The target is glutathione-specific gamma-glutamylcyclotransferase from Rhodobacterales.

Target sequence: MWVFGYGSLMWNPGFAFTEKKIAKLSDYHRSFCMRSIHHRGTVADPGLVLALDALDGASCDGLAYQVAGAQADQVLGYLRERELISSAYVEAVLPITLRDGQSVQAVTYVMDVGHPQYCGHLTLDEQAGIIATAIGGRGPNDEYLHNTAAHLHELGIADGDLDWLSHRVRKLV

Starting minibinder sequence: RSVVEQVADLLNPEDRALYLELAQAFADADDPSDDKPYVLYKILISELAADPDAPPELKALLREAIEEAKAEHRRRKRAAQ

Predicted complex (target, then binder):
């Protein structure tokens, strides 16, 4: 069984795996398309956090974790508890491409565009403006952005939108 | 005891105050054309439930709270027809 991580699963998977490889998911992008009114913003001044958002022709580089067949049900139970309890995500089984060109089916969690937190129509400039000023219970929204961008660089994963946002937000603050 | 009270008992003081404020605003909502109290309450529940450090008992109660809020919202929409 393969699991695809695009965000916190990449540095905190929380489950045992046999392999970890860089992979590409087609027709989705890692996007600040989810409002935060508590962790990275407030009711009055919401922040933004990351999700996988569907976008034809886009792609998202992340990590593929291979899970042993004997552990698959336990890991699925863990992921569902971690990812679906908020109802903001939907479980999907999607094709991903490993760096060797191999295609595998992977479990991942994508944005529910019907959820009230969804705001996938914001431009990168609008996202930058919000991220530059929002502050929540877990700290400033720009810290979340910069820490995520730094983690991606440490893993050797490119994300042009996050790099652009990180650079742009540093100019605004 | 209500689901709202059980959730509040497990939250730290700052989160509890915000939770009770939004839960009360949803409970007091009387304009069926204004979804803002429901939307804010649902978003807060979703964020609290997404916290990896939240204890399992809290996550279970937040799941109950989400389902309760959805059912009440649907009931109010039907009643307004």
């Amino acid at each position: 069984m393969w699991v695809f991580g695009y965000g916190s699963l990449m540095w905190n998977p929380g489950f045992a795996f046999t392999e970890k490889k860089i992979a590409k998911l087609s027709d989705y992008h890692r996007s600040f398309c989810m409002r935060s009114i508590h962790h990275r913003g407030t009711v009055a001044d919401p922040g933004l956090v990351l999700a996988l958002d569907a976008l034809d022709g886009a792609s998202c580089d992340g990590l593929a974790y291979q899970v042993a067949g004997a552990q698959a049900d336990q890991v699925l139970g863990y992921l569902r508890e971690r990812e679906l309890i908020s109802s903001a995500y939907v479980e999907a089984v999607l094709p991903i491409t490993l760096r060797d060109g191999q295609s595998v089916q992977a479990v991942t969690y994508v944005m529910d565009v019907g959820h009230p937190q969804y705001c996938g129509h914001l431009t990168l400039d609008e996202q930058a403006g919000i991220i530059a000023t929002a502050i929540g219970g877990r700290g400033p929204n720009d810290e979340y952005l910069h820490n995520t961008a730094a983690h991606l660089h440490e893993l050797g994963i490119a994300d042009g939108d996050l790099d652009w946002l990180s650079h742009r937000v540093r100019k605004l603050v | 005891r209500s689901v709202v009270e059980q959730v509040a008992d497990l939250l730290n003081p700052e989160d509890r105050a915000l939770y009770l404020e939004l839960a009360q605003a949803f409970a007091d909502a009387d304009d069926p054309s204004d979804d803002k109290p429901y939307v804010l309450y649902k978003i807060l529940i979703s964020e609290l439930a997404a916290d990896p450090d939240a204890p399992p008992e809290l996550k279970a109660l937040l799941r109950e709270a989400i389902e309760e809020a959805k059912a009440e919202h649907r009931r109010r929409k039907r009643a307004a027809q």

All structures and binding outcomes here are computational predictions, and none has been measured.

## Trial 1: E47Q

How should E47Q rank against the starting design, our first template? Far below it in predicted binding. The binder's E47, on helix 3, hydrogen bonds to the target's S36 and to the backbone of its I37, H38 and H39. With Q47, no reliable bound arrangement emerges. Glutamine has similar reach but no charge, so this target loop probably needs a carboxylate to accept its hydrogen bonds. E47 stays.

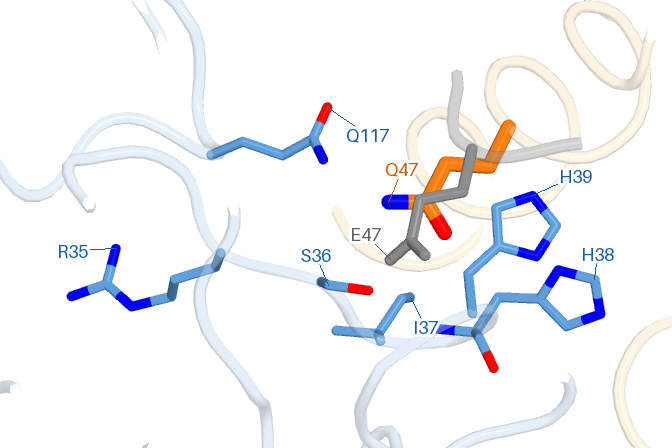
E47Q is shown with the old side chain gray, the new one orange, and target residues including S36, I37, H38 and H39 blue. Here and below, any dashes link polar atoms that lie close in one sampled model; the text follows the consensus of the predictions, so the two can differ.

## Trial 2: K42F and P52R

Imagine a binder that differs from the template only by K42F and P52R: how would its affinity compare? It is predicted to be higher. On helix 3, K42 rests against the target's P116, whereas F42 meets both P116 and H115, rings that plausibly suit an aromatic partner. The binder's loop position 52 only grazes the target, before and after. Elsewhere, binder L48 gains contact with target H38, and binder S46 loses its hydrogen bond to target H115. This comparison cannot divide the credit, and both changes enter the template.

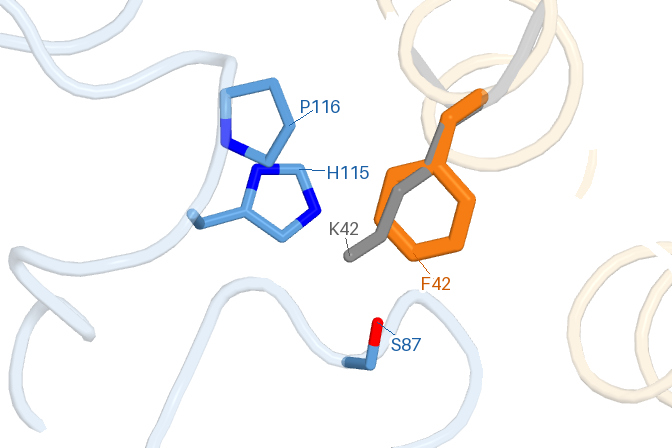
K42F is shown with target residues S87, H115 and P116.

## Trial 3: S33D and R52P

Are S33D and R52P expected to increase affinity? No, it should stay about the same. The binder's loop position 33 has no lasting target contact in either form. Restoring P52 gives up a faint touch on target N12, and binder S46 regains its bond to target H115. Unless S33D masks a loss, R52 is dispensable, which points to F42 as the source of the previous gain. The template keeps S33 and R52.

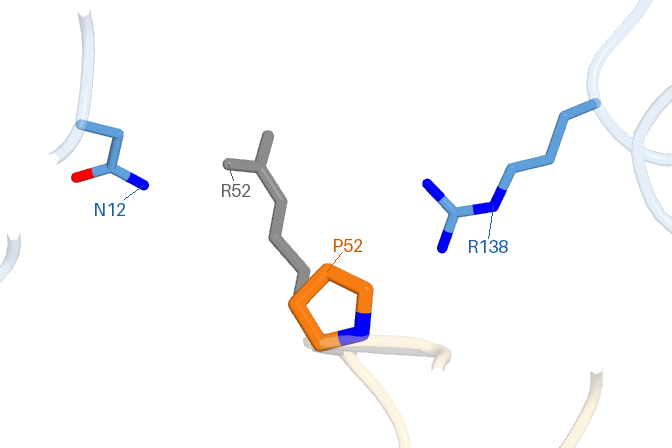
R52P is shown with target residues N12 and R138.

## Trial 4: S46Q

If the binder carried S46Q, would binding get stronger? No, it is predicted to weaken. S46, on helix 3, hydrogen bonds to the backbone of target S86. Glutamine still lies against S86 but bonds to the target's S87 and H115 instead. A short hydroxyl reaching the backbone seems to fit better than a longer amide with other partners, and S46 is retained.

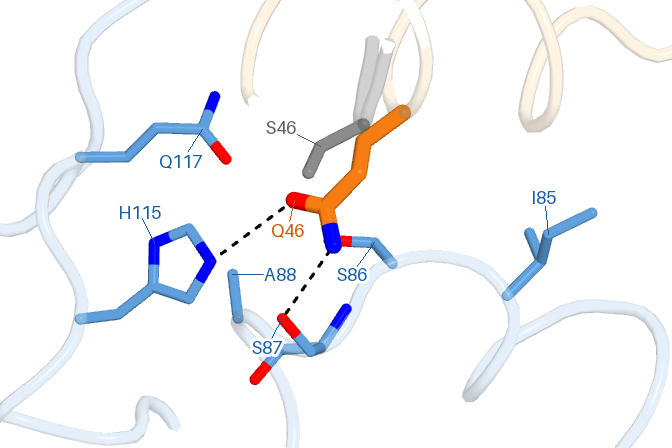
S46Q is shown with target residues including S86, S87 and H115.

## Trial 5: V39A

Is V39A a gain, a loss or neutral for binding? A predicted gain. V39, on helix 3, sits against target P116, which alanine only brushes. Binder S46 recovers its hydrogen bond to target H115, while binder A49 loses contact with target I85. Trimming the branched side chain may let the helix settle more comfortably, and alanine also favors helix formation. A39 joins the template.

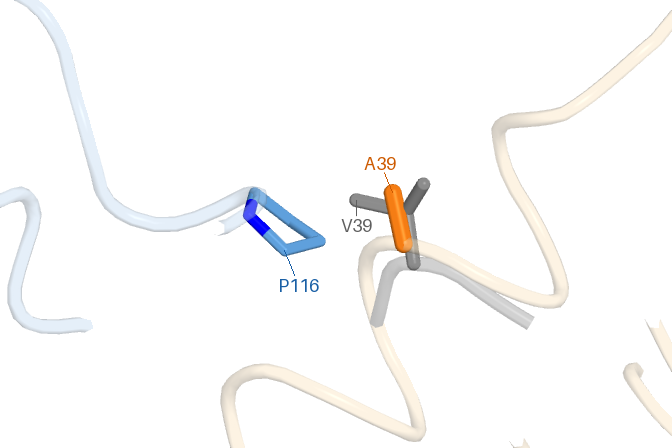
V39A is shown with target residue P116.

## Trial 6: A39F and S46Q

Where does a variant with A39F and S46Q stand relative to the template? Far behind in modelled binding. F39 leans on target P116, while binder F42 loses that contact and binder I66 leaves target S86. Q46 again trades the bond to the target's S86 backbone for one to S87. S46Q was already unfavorable alone, and the bulky F39 may add to the cost by competing with F42. Neither is kept.

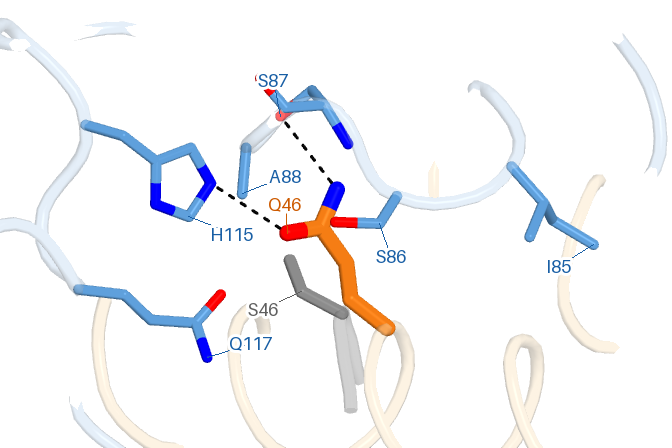
S46Q is shown among target residues including S86, S87 and H115.

## Trial 7: L44F and S46T

How should L44F with S46T rank against the template? Below it in predicted binding. On helix 3, L44 touches target H38, and phenylalanine reaches I37 as well. T46 preserves serine's hydrogen bonds to the target's S86 backbone and H115, and adds packing against H115. These contacts do not explain the decline, and either change could be responsible. The template stands.

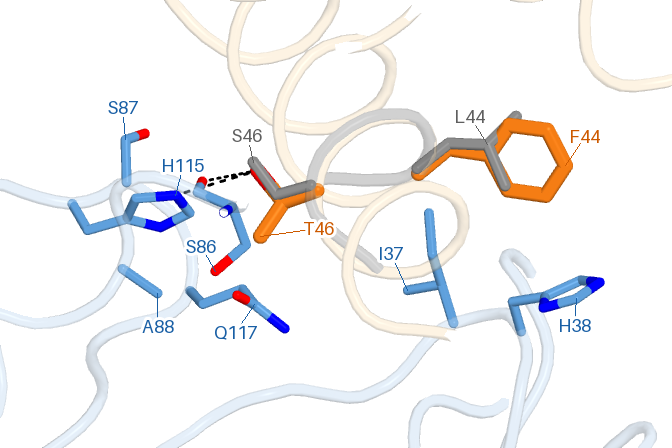
S46T and L44F are shown with target residues including I37, H38, S86 and H115.

## Trial 8: L44G

Suppose the only difference from the template is L44G: how would affinity compare? It is computed to be lower. Glycine gives up leucine's contact with target H38 and scarcely reaches I37. The binder's L18 now meets H38, but its L48 no longer does. Lost packing, perhaps with a more flexible helix 3, could account for the result. The template keeps L44.

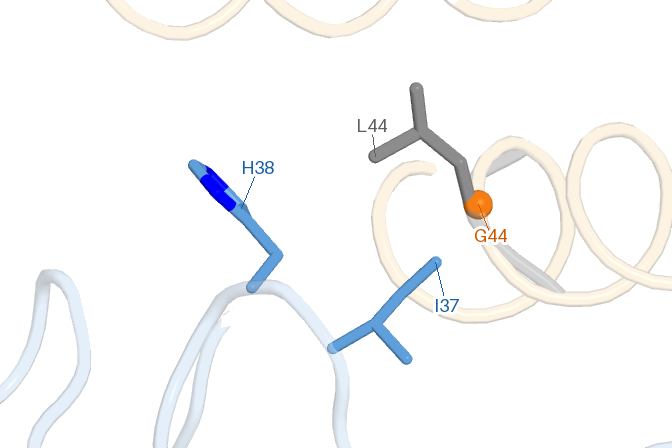
L44G is shown with target residues I37 and H38.

## Trial 9: L22E and I43W

Should we expect L22E and I43W to raise affinity? No, a large decrease is expected. I43, on helix 3, nestles among the target's I37, P116 and Q117, while L22, on helix 2, skims its I37 and V43. The variant has no convincing placement on the target. Tryptophan may be too large for that space, or glutamate unwelcome beside nonpolar side chains, but the trial cannot tell these apart. Both are dropped.

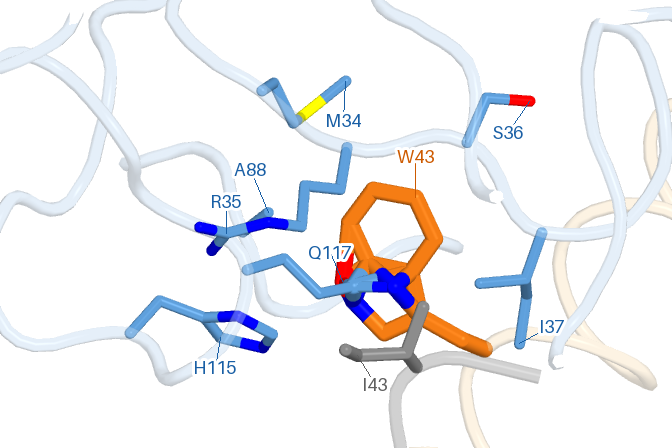
I43W is shown with target residues including I37, H115 and Q117.

## Trial 10: L44Y

Would the binder hold the target more tightly with L44Y? No, binding is predicted to weaken. Tyrosine contacts target I37 as well as H38, but binder D15 loses both its hydrogen bond and its packing with H38. The large ring may disturb how that histidine sits against the binder, at a cost that new contacts elsewhere do not repay. The template is unchanged.

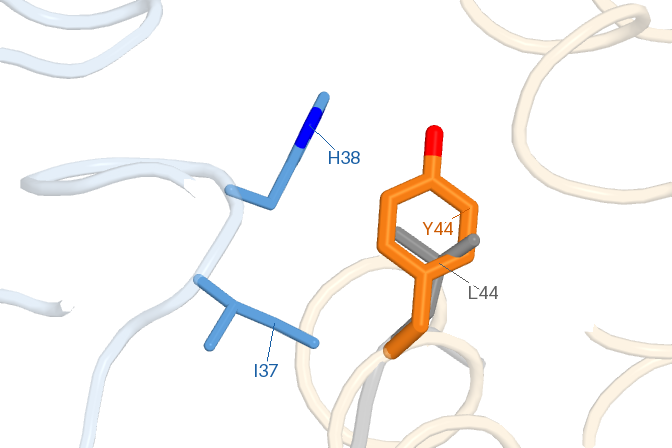
L44Y is shown with target residues I37 and H38.

## Trial 11: E47N and I66Y

Would you call E47N with I66Y a gain, a loss or neutral? A large predicted loss. In the template, E47 bonds to the target's S36 to H39 stretch, and I66, on helix 4, rests on target S86. The variant cannot be placed with confidence. Asparagine is shorter than glutamate and uncharged, so E47N is the likelier cause given E47Q, though I66Y may contribute. Neither goes forward.

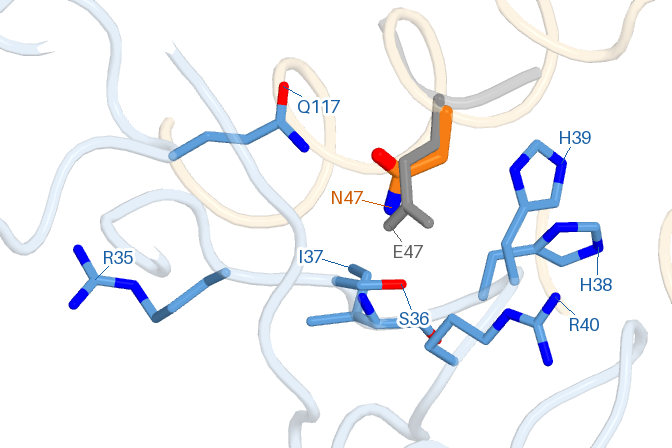
E47N is shown near target residues including S36 to H39, with the variant laid onto the template's pose.

## Trial 12: D15L and E47K

Where do D15L and E47K together leave the binder relative to the template? Far behind in predicted binding. D15, on helix 2, and E47 both hydrogen bond to target H38, and without them no dependable complex appears. Leucine's side chain cannot form such a bond, and lysine puts a positive donor where an acceptor seems needed. Their separate costs are unknown, and both are discarded.

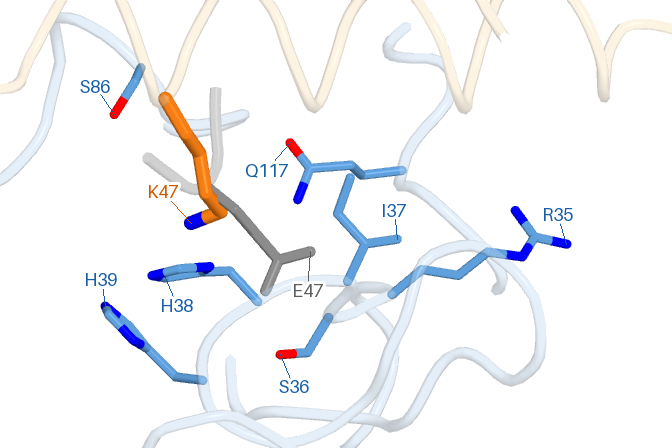
E47K is shown with target residues including S36, I37, H38 and H39.

## Trial 13: E47F

How should E47F be ranked against the template? Far below it in computed binding. Besides hydrogen bonding, E47 lies against the target's S36 and H38. Phenylalanine could offer packing but no side-chain hydrogen bonds, and again the bound arrangement is uncertain. Filling the space apparently cannot replace the carboxylate. E47 remains.

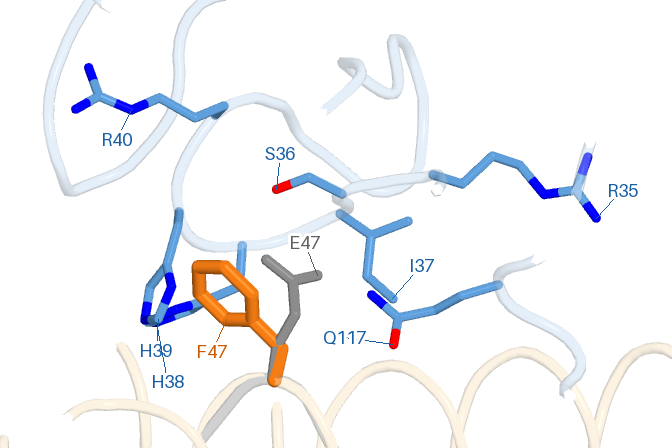
E47F is shown near target residues including S36 to H39, with the variant overlaid on the template's pose.

## Trial 14: I45L

Picture the template with only I45L changed: how would its affinity compare? It is predicted to be higher. Neither side chain at this helix 3 position keeps a contact with the target. Nearby, however, the binder's A39, L40 and F42 gain contacts with the target's P116, I37 and S87 respectively, while binder D15 loses its packing on target H38. The effect looks indirect, perhaps because leucine suits a helix better. L45 enters the template.

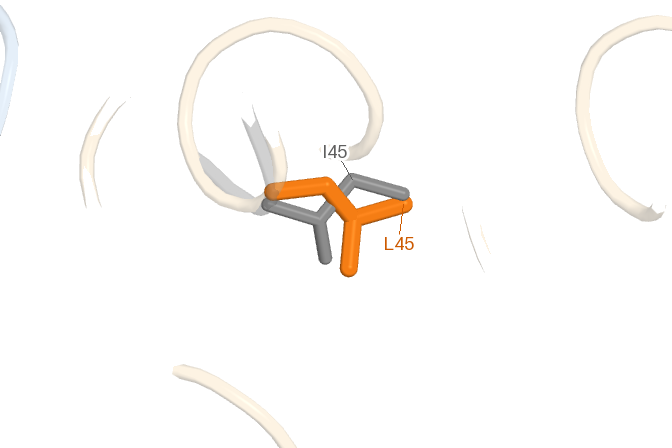
I45L is shown with no target residue close enough to be drawn.

## Trial 15: Y19H and K70Q

Are Y19H and K70Q expected to increase affinity? No, a decrease is expected. Position 19, on helix 2, makes no consistent target contact as either residue. K70, on helix 4, hydrogen bonds to target S87, and glutamine loses that link. This is a plausible cause, although the two changes are not separated. Neither is adopted.

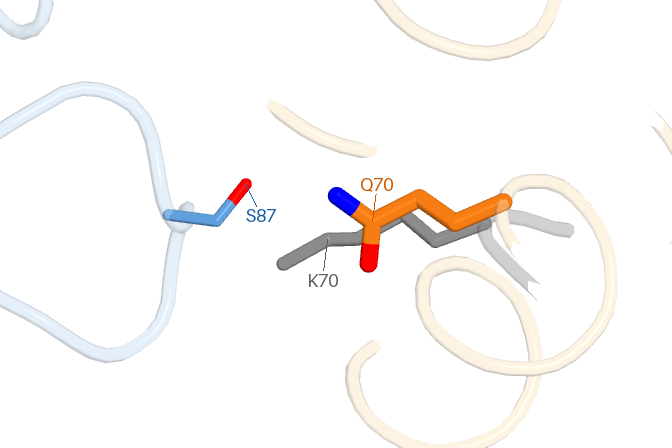
K70Q is shown with target residue S87.

## Trial 16: L44G

If the template, now with L45, carried L44G, would binding get stronger? No, it is again predicted to weaken. Position 44 loses target H38 and only grazes I37. Binder L18 picks up H38 as before, and this time binder K70 loses its bond to target S87. L18's new contact seems insufficient to replace the missing leucine, and the template stays as it is.

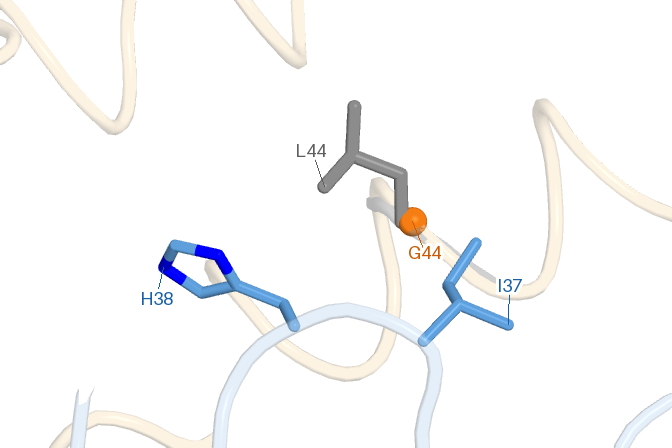
L44G is shown beside target residues I37 and H38.

## Trial 17: Y19H and L44G

Is Y19H with L44G a gain, a loss or neutral? A predicted gain. H19 and G44 each touch target H38 only lightly. However, binder L18 now lies against both I37 and H38 of the target, and binder D15 regains its packing on H38, although binder L40 leaves I37. L44G alone lowered predicted binding on this same template, so H19 makes the difference when G44 is present. Perhaps the two smaller residues together let helix 2 settle against the target loop. Both are kept.

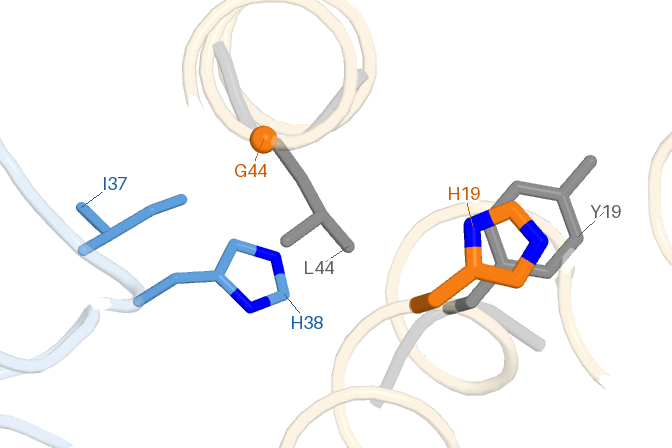
L44G and Y19H are shown with target residues I37 and H38.

## What the target wants

The best design carries Y19H, V39A, K42F, L44G, I45L and P52R. Its interface is confidently modelled, and its predicted binding is far better than that of the starting design.

Final sequence: RSVVEQVADLLNPEDRALHLELAQAFADADDPSDDKPYALYFIGLSELAADRDAPPELKALLREAIEEAKAEHRRRKRAAQ

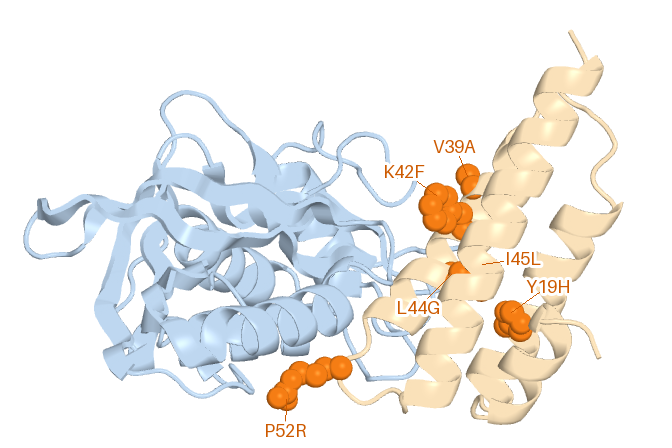
The final complex is shown with the target pale blue, the binder pale orange, and side chains that differ from the start as orange spheres.

Above all, the predictions favor glutamate at binder position 47, bonded to the target's S36 and the backbone of I37 to H39. Along the same helix they favor small residues at 39 and 46, with serine's hydroxyl reaching the target's S86 backbone, leucine at 45, and probably an aromatic ring at 42 against target H115 and P116. The binder's I43, D15 and K70 appear worth keeping for nonpolar packing at 43 and hydrogen bonds to target H38 and S87, though none was changed alone.

The predictions disfavor replacing E47, lengthening S46 and placing aromatic rings at 44, and possibly at 39 and 43. Facing the target's I37 and H38, they favor leucine at binder position 44 while Y19 is present, and glycine only together with H19, where the binder's L18 supplies the packing.